The target was the quinol monooxygenase YgiN from the Rhizobium/Agrobacterium group.

Target sequence: MSRPYKFIITIELRLETRDEILARAPEVQAATRAEPGCLAYDFFTCTNDPDRLVFVESWKDEAAHAFHMEQDHTKRFIAFHEQFHRSLTFETINAEA

Starting nanobody, numbered sequentially along its chain: QVQLQESGGGTVQPGGSLKLSCSAAPESGRRPISMGWFRQAPGQEREFVAGINFLLYKTYYADSVKGRFTISRDNAMNAVYLQMNSVKAEDTAVYYCAASLRYRSKLRADDADYWGQGTQVTVSS

Here is the predicted structure of the unmutated complex.
């Protein structure tokens, strides 16, 4: 059984853009969760930092994530929120040795 | 912070092959969005050679190296490699690894957040 491809994306935003991004979350989450190979696709906010969004994703394998990145719903969502980033970090979750 | 460590440079005959490596030692598990290679010959500006975008799953090549050079990565995304085949005298340069934390399709020098120290590739008979 192949190991899941898991990662966390943390985005620091301009103030007051969080709600516009979150308003789009239900549609993109529903479409993404219907994709073959999506195991988890979750968005989080920080309780005491309105400028921080965290995306936690888990995919059957890296090929499933590559397929996701080609979908129109993904491209539209990224094109929308990327204009509001101050910074982004990308952290993979280690597979066991 | 991302620390980049290059290796694999050296002297190679025209038509020969060489493989460059660049490892990223991410601080606190952070990863770049893109990594790639630029090169600089004496008296020239630093020019793009090849790049890979880890989130978009796309590779990019300068026209001058297409079909001869291949960029690849390890499965853990800790390293990128540049396989240089059919090398020419014009490929002689210092090759620099670069990394970007920014969402962009193609890695640009202006958007590179981190640079390696450079490794010399010399193509001579």
């Amino acid at each position: 059984m192949s190991r899941p491809y898991k990662f966390i994306i943390t985005i620091e935003l301009r103030l007051e853009t969080r709600d516009e991004i979150l308003a789009r979350a239900p549609e993109v989450q529903a479409a993404t969760r219907a994709e073959p190979g999506c195991l988890a696709y979750d968005f989080f906010t920080c309780t005491n930092d309105p400028d921080r969004l965290v995306f936690v994703e888990s995919w059957k394998d890296e090929a499933a994530h590559a397929f996701h990145m080609e979908q129109d719903h993904t491209k539209r969502f990224i094109a929308f929120h990327e204009q509001f980033h101050r910074s982004l970090t990308f952290e993979t979750i280690n597979a066991e040795a | 912070q991302v620390q980049l460590q290059e290796s694999g440079g050296g002297t190679v005959q025209p038509g020969g092959s060489l493989k460059l490596s660049c490892s990223a030692a991410p601080e606190s598990g952070r990863r770049p969005i893109s990594m790639g290679w630029f090169r600089q010959a004496p008296g020239q500006e630093r020019e793009f050679v090849a790049g890979i975008n880890f989130l978009l799953y796309k590779t990019y090549y300068a026209d001058s190296v297409k079909g001869r050079f291949t960029i690849s990565r390890d499965n853990a995304m800790n390293a990128v490699y540049l396989q240089m085949n059919s090398v020419k005298a014009e490929d002689t340069a210092v090759y620099y690894c670069a990394a970007s934390l920014r969402y962009r399709s193609k890695l640009r020098a202006d958007d590179a957040d981190y640079w390696g120290q450079g490794t010399q590739v010399t193509v001579s008979s």

Nothing was measured in the laboratory; all structures and effects on binding were computed.

## Round 1: Positions 29, 33 and 57

Binding with Gly29Leu, Ile33Trp and Tyr57Lys was predicted to worsen sharply, and the variant could not be placed reliably on the target. In the binder's CDR1 loop, Gly29 had grazed a target strand and Ile33 had rested on its Leu88 and Phe90. Tyr57, in CDR2, had lain against Glu62, His65, Ala66 and Met69 of a target helix, hydrogen-bonding to His65. Lysine lacks the flat ring that covered this patch, though added bulk in CDR1 may also have hurt. The starting design was kept.

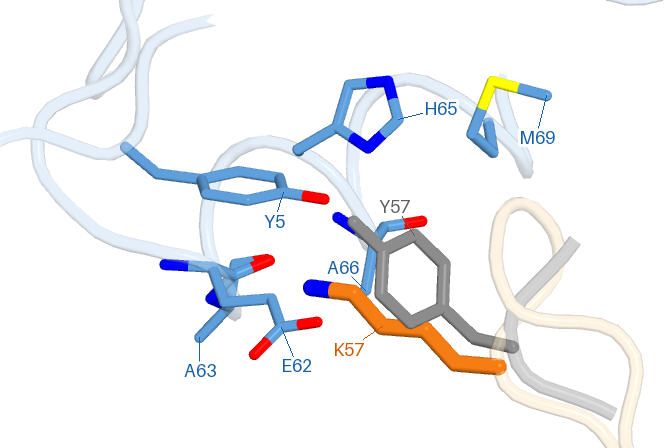
Tyr57Lys laid onto the earlier pose, with the old side chain gray, the new one orange, and target residues including Glu62, His65, Ala66 and Met69 blue. Here and below, any dashes link polar atoms that lie close in one sampled model; some don't hold up in repeat predictions, and the text doesn't count them.

## Round 2: Positions 55, 57 and 101

For Leu55Tyr, Tyr57Asn and Leu101Phe, the computed result was much weaker binding, with no dependable bound structure. Binder Leu55 had sat against target Phe90, while Leu101, in CDR3, had only brushed target Leu88. Asparagine can form hydrogen bonds but was probably too short to replace tyrosine along the helix. Its effect could not be separated from the other two, and all were discarded.

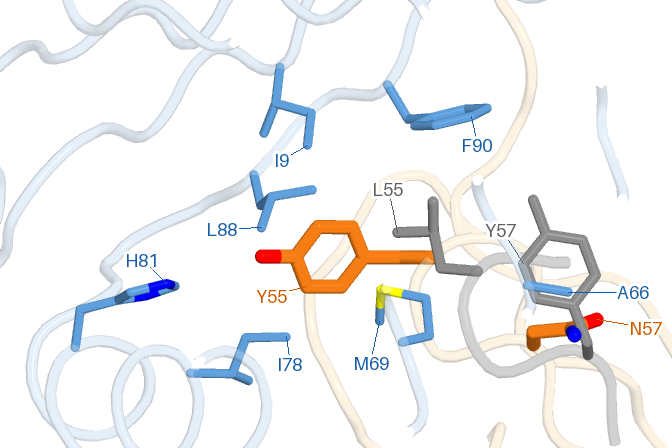
Leu55Tyr and Tyr57Asn, with target residues including Ile9, Ala66, Met69 and Phe90.

## Round 3: Position 55

Following Leu55Glu, predicted binding was greatly reduced, and the binder's placement became uncertain. Leucine had offered target Phe90 a nonpolar surface. A carboxylate there would probably lose water without gaining a compensating partner. Leucine stayed.

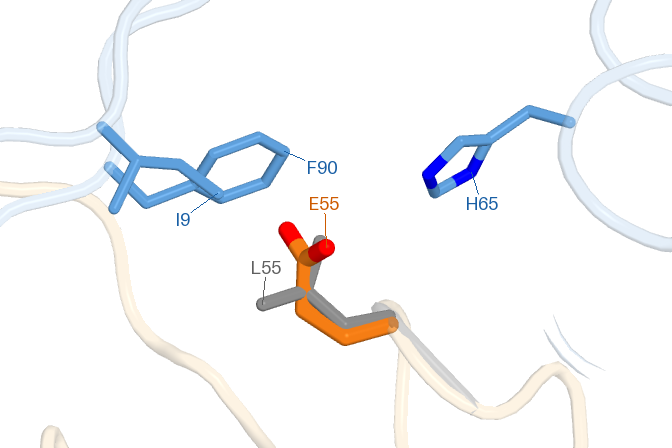
Leu55Glu laid onto the earlier pose, beside target Ile9, His65 and Phe90.

## Round 4: Position 30

Binding with Arg30Asp worsened severely in the prediction, leaving no trustworthy complex. Binder Arg30 had lain along target Thr89 and Glu91. Aspartate shortened the side chain and reversed its charge, so repulsion from Glu91 was a plausible cause. The mutation was dropped.

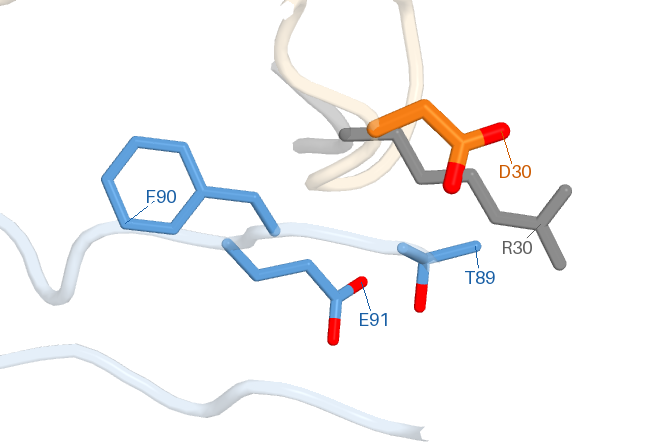
Arg30Asp laid onto the earlier pose, beside target Thr89, Phe90 and Glu91.

## Round 5: Positions 29 and 57

Gly29Asn with Tyr57Thr gave far weaker computed binding and no reliable bound arrangement. Binder Gly29 had scarcely met the target, so suspicion fell on threonine, which is too small to span the helix surface that Tyr57 had covered. Neither mutation was kept.

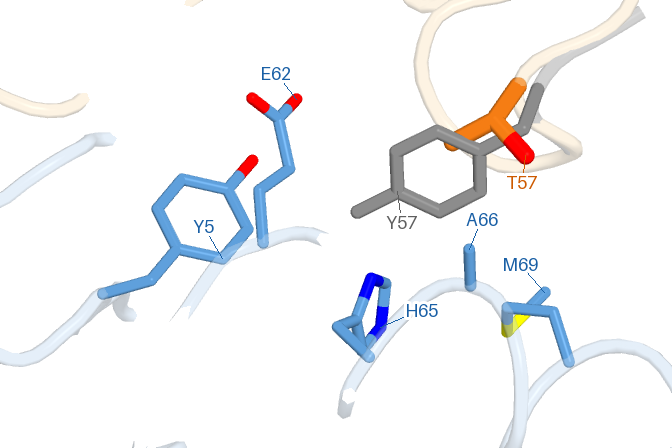
Tyr57Thr laid onto the earlier pose, with target Tyr5, Glu62, His65, Ala66 and Met69.

## Round 6: Positions 31 and 57

Following Arg31Tyr and Tyr57Ile, predicted binding was reduced, and the binding geometry was unresolved. Binder Arg31 had packed against target Phe90, paired with its backbone and hydrogen-bonded to target Thr92. Isoleucine at binder position 57 offered nonpolar bulk but neither ring nor hydroxyl. Either replacement could have been responsible, and the starting design remained the best so far.

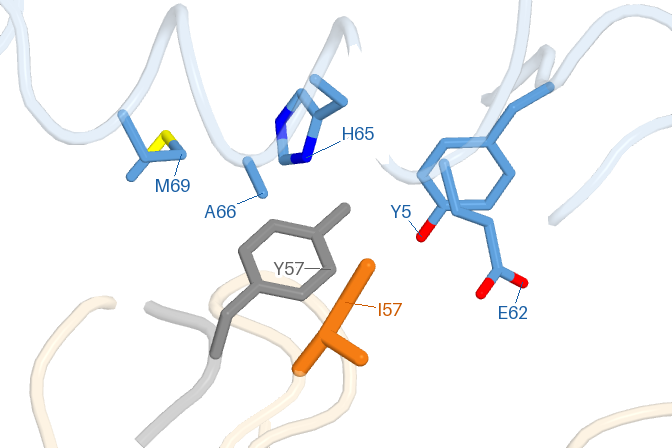
Tyr57Ile, with target Tyr5, Glu62, His65, Ala66 and Met69.

## Round 7: Position 103

Binding with Tyr103Trp was predicted to improve. In the binder's CDR3, tyrosine had contacted target Glu82, His85 and Leu88. Tryptophan kept Leu88, reached target Ile78 and hydrogen-bonded to Glu82. The indole apparently suited this mixed site, offering a broad face to the aliphatic residues and an NH donor to the acidic one. This became the best design so far.

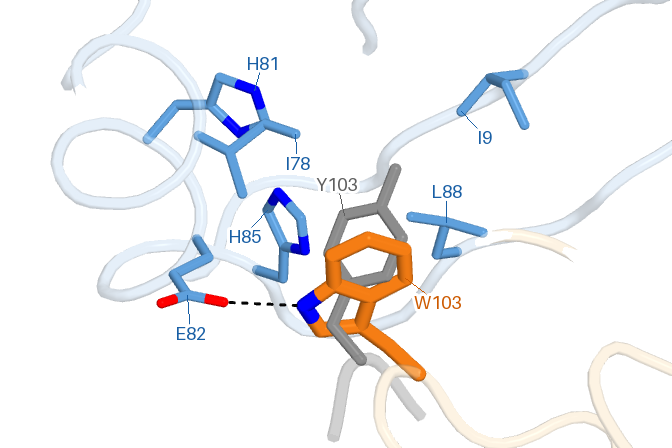
Tyr103Trp, with target residues including Ile78, Glu82, His85 and Leu88.

## Round 8: Position 30

For Arg30Leu, computed binding was essentially unaltered. Leucine kept the contact with target Thr89 and gave up that with Glu91. A positive charge therefore seemed dispensable here, suggesting that aspartate had suffered from its own charge or small polar side chain. Arginine was retained.

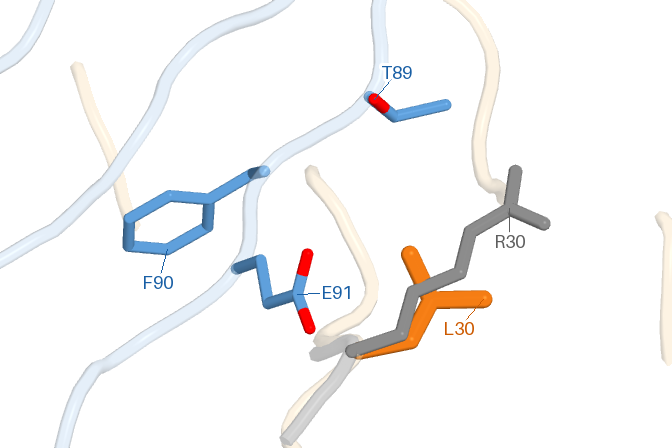
Arg30Leu beside target Thr89, Phe90 and Glu91.

## Round 9: Positions 104 and 105

Following Arg104Gly and Ser105Arg, predicted binding was enhanced. The salt bridge to target Glu82 passed from binder position 104, which lost steady contact, to position 105, which had previously had none. Elsewhere, binder Lys58 gained a salt bridge to target Glu70. Glycine's flexibility may have let the loop present its arginine more comfortably, but neither mutation was tested alone. Both were carried forward.

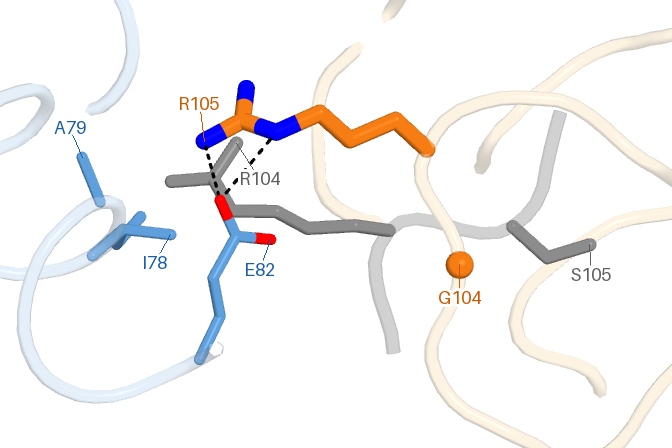
Ser105Arg and Arg104Gly, with the old binder laid onto the new pose, near target Ile78, Ala79 and Glu82.

## Round 10: Positions 29, 101 and 110

Binding with Gly29Asn, Leu101Phe and Asp110Glu improved in the prediction. By now binder Gly29 was hydrogen-bonded to target Thr92 through its backbone. Asparagine preserved the backbone pairing, bonded its side chain to the Thr92 backbone and leaned on target Glu91. Binder Phe101, like leucine, only skimmed target Leu88, and neither acid at binder position 110 made lasting contact. The visible change was at Asn29, but the gain belonged to the three together, and all were adopted.

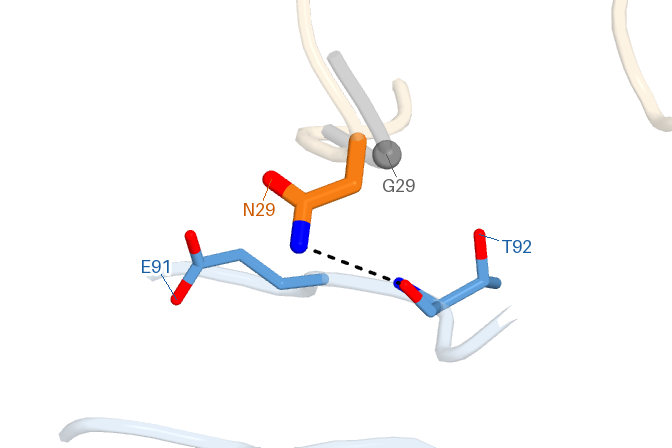
Gly29Asn beside target Glu91 and Thr92.

## Round 11: Position 103

For Trp103Ser, the computed result was much weaker binding. Tryptophan had been covering target Ile78, Glu82, His85 and Leu88, with a hydrogen bond to Glu82, whereas serine reached only Leu88. Binder Ile33 gained contact with target Leu88, and binder Met77 lost target Tyr5. A small hydroxyl side chain apparently could not replace the aromatic surface, and tryptophan stayed.

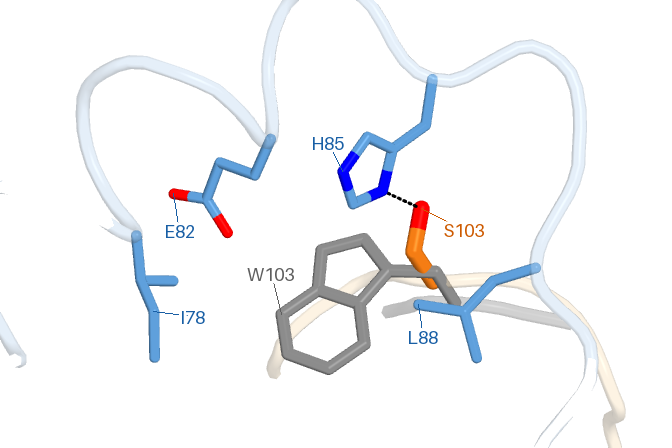
Trp103Ser, with target Ile78, Glu82, His85 and Leu88.

## Round 12: Positions 30 and 102

Following Arg30Leu and Arg102Asn, predicted binding was about the same. Leucine again touched target Thr89 but not Glu91, and binder position 102 had no persistent contact before or after. Binder Ile33 also lost its packing against target Phe90, without evident net cost. The pair was not adopted.

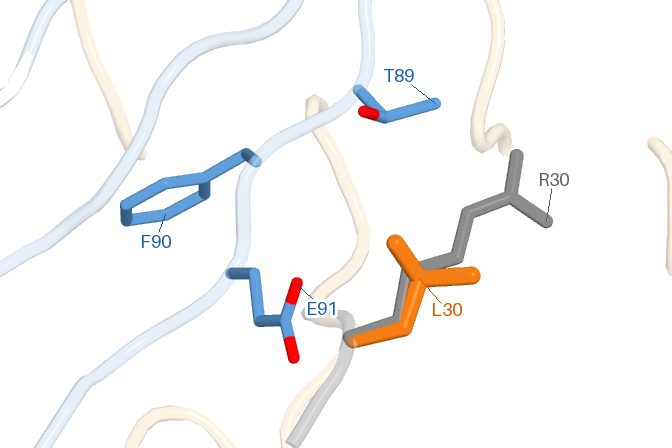
Arg30Leu, with target Thr89, Phe90 and Glu91.

## Round 13: Position 102

Binding with Arg102Asn alone was predicted to hold. Neither side chain engaged the target steadily, which probably explained why losing the charge mattered so little. The best design so far was unchanged.

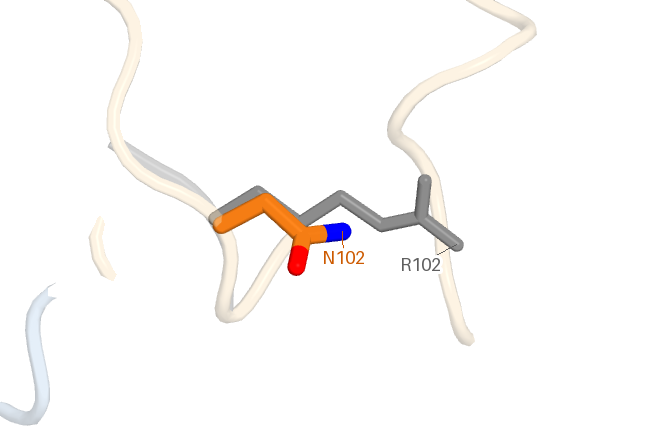
Arg102Asn, with no target residue close enough to be drawn.

## Round 14: Positions 28 and 30

Ser28Thr with Arg30Leu gave roughly unaltered computed binding. Binder position 28 formed no lasting contact as either residue, and Leu30 once more kept target Thr89 while releasing Glu91. Both mutations seemed tolerated, but neither was carried forward.

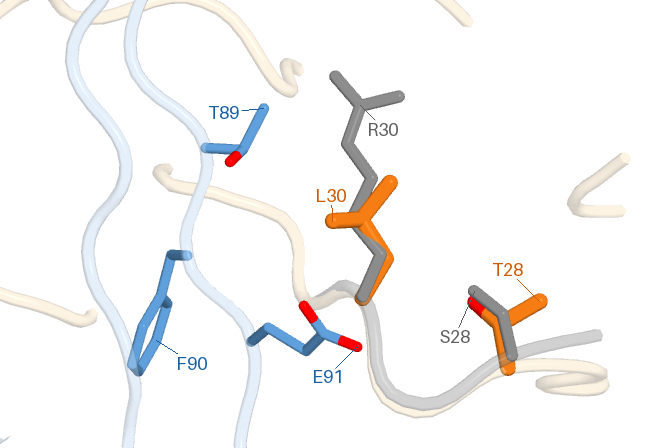
Arg30Leu and Ser28Thr, with target Thr89, Phe90 and Glu91.

## Round 15: Position 111

Following Asp111Glu, predicted binding was practically unchanged. The mutation preserved the charge and added a methylene group at a CDR3 position that had no steady target partner in either form. Aspartate was retained.

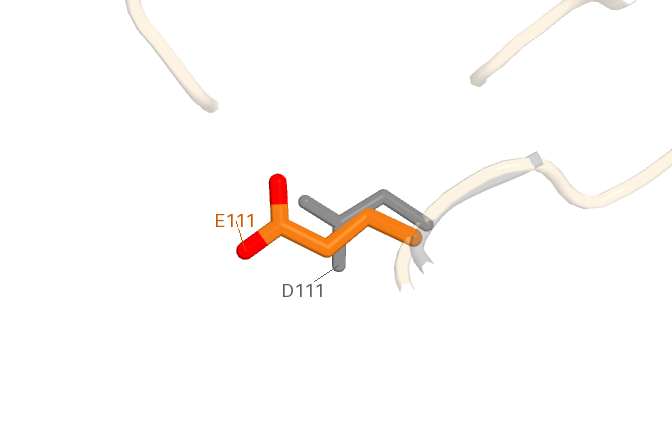
Asp111Glu, with no target residue near enough to appear.

## Round 16: Positions 30 and 105

Binding with Arg30Tyr and Arg105Leu was predicted to worsen. Tyrosine maintained the packing against target Thr89 and Glu91, and binder Asn29 gained a backbone hydrogen bond to target Thr92. Leucine, however, could not form Arg105's salt bridge to target Glu82 and found no substitute contact. That loss was the likelier cause, although it was not isolated. Both mutations were rejected.

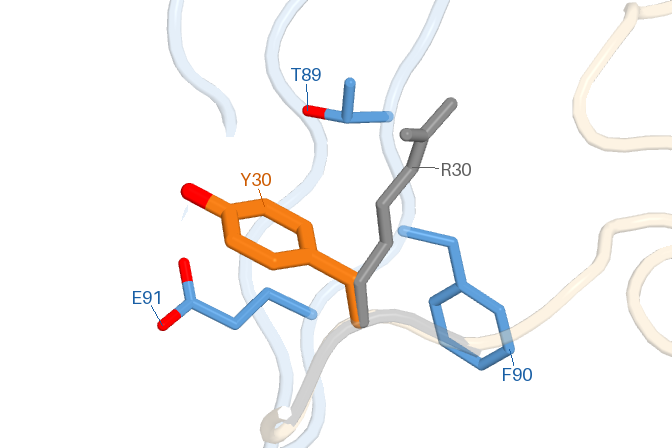
Arg30Tyr beside target Thr89, Phe90 and Glu91.

## Round 17: Positions 33 and 54

For Ile33Leu and Phe54Tyr, the computed result was weaker binding. Binder Leu33 kept target Phe90 and added Leu88, while binder position 54 remained without steady contact. Binder Arg31, however, lost its hydrogen bond to target Thr92. Altered branching at position 33 may have nudged CDR1, but the contacts did not settle the cause. The pair was dropped.

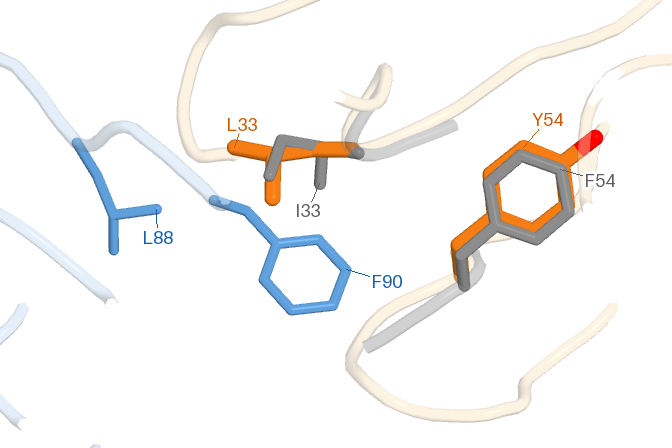
Ile33Leu and Phe54Tyr, with target Leu88 and Phe90.

## Round 18: Positions 32 and 56

Following Pro32Ile and Leu56Val, predicted binding was greatly reduced, and no convincing complex emerged. Binder Pro32 had only grazed target Phe90, as binder Leu56 had target Met69 and Glu70. Such light contacts did not explain the loss; removing proline's backbone restraint or introducing β-branched residues may have reshaped the loops. Neither mutation was kept.

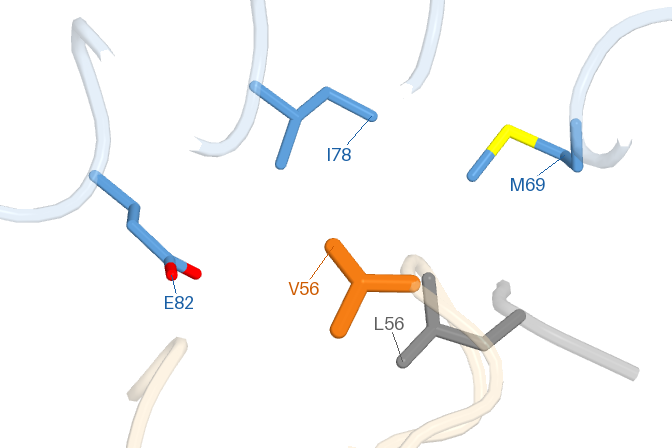
Leu56Val, with target Met69, Ile78 and Glu82.

## What the predictions favored

The best design overall came from round 10 and was predicted to bind far better than the starting nanobody. It carried Gly29Asn, Leu101Phe, Tyr103Trp, Arg104Gly, Ser105Arg and Asp110Glu.

Final sequence: QVQLQESGGGTVQPGGSLKLSCSAAPESNRRPISMGWFRQAPGQEREFVAGINFLLYKTYYADSVKGRFTISRDNAMNAVYLQMNSVKAEDTAVYYCAASFRWGRKLRAEDADYWGQGTQVTVSS

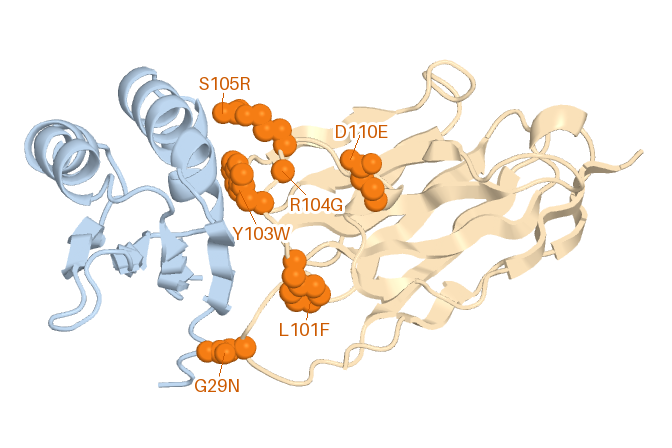
The whole final complex, with the target pale blue, the binder pale orange and the side chains that differ from the start as orange spheres.

Along the target strand from Leu88 to Thr92, the predictions favored backbone pairing through binder Asn29 and Arg31, with nonpolar Ile33, Leu55 and framework Met77 gathered around target Phe90. Binder position 30 accepted arginine or leucine. On the target helix from Glu62 to Glu70, the favored designs kept binder Tyr57 for packing and hydrogen bonding, and the best flanked it with salt bridges from binder Arg73 and Lys58. Every variant lacking that tyrosine fared worse, although each carried other mutations.

Around target Glu82, the predictions favored a large aromatic residue at binder position 103, with tryptophan ahead of tyrosine, and a nearby arginine, best presented by Gly104 and Arg105 together. The mutations tried at binder positions 28, 102 and 111 offered no gain. The predictions argued against acidic side chains at binder positions 30 and 55, against a small residue at 103 and, less certainly because the mutations came in pairs, against disturbing Pro32, Ile33, Phe54 or Leu56.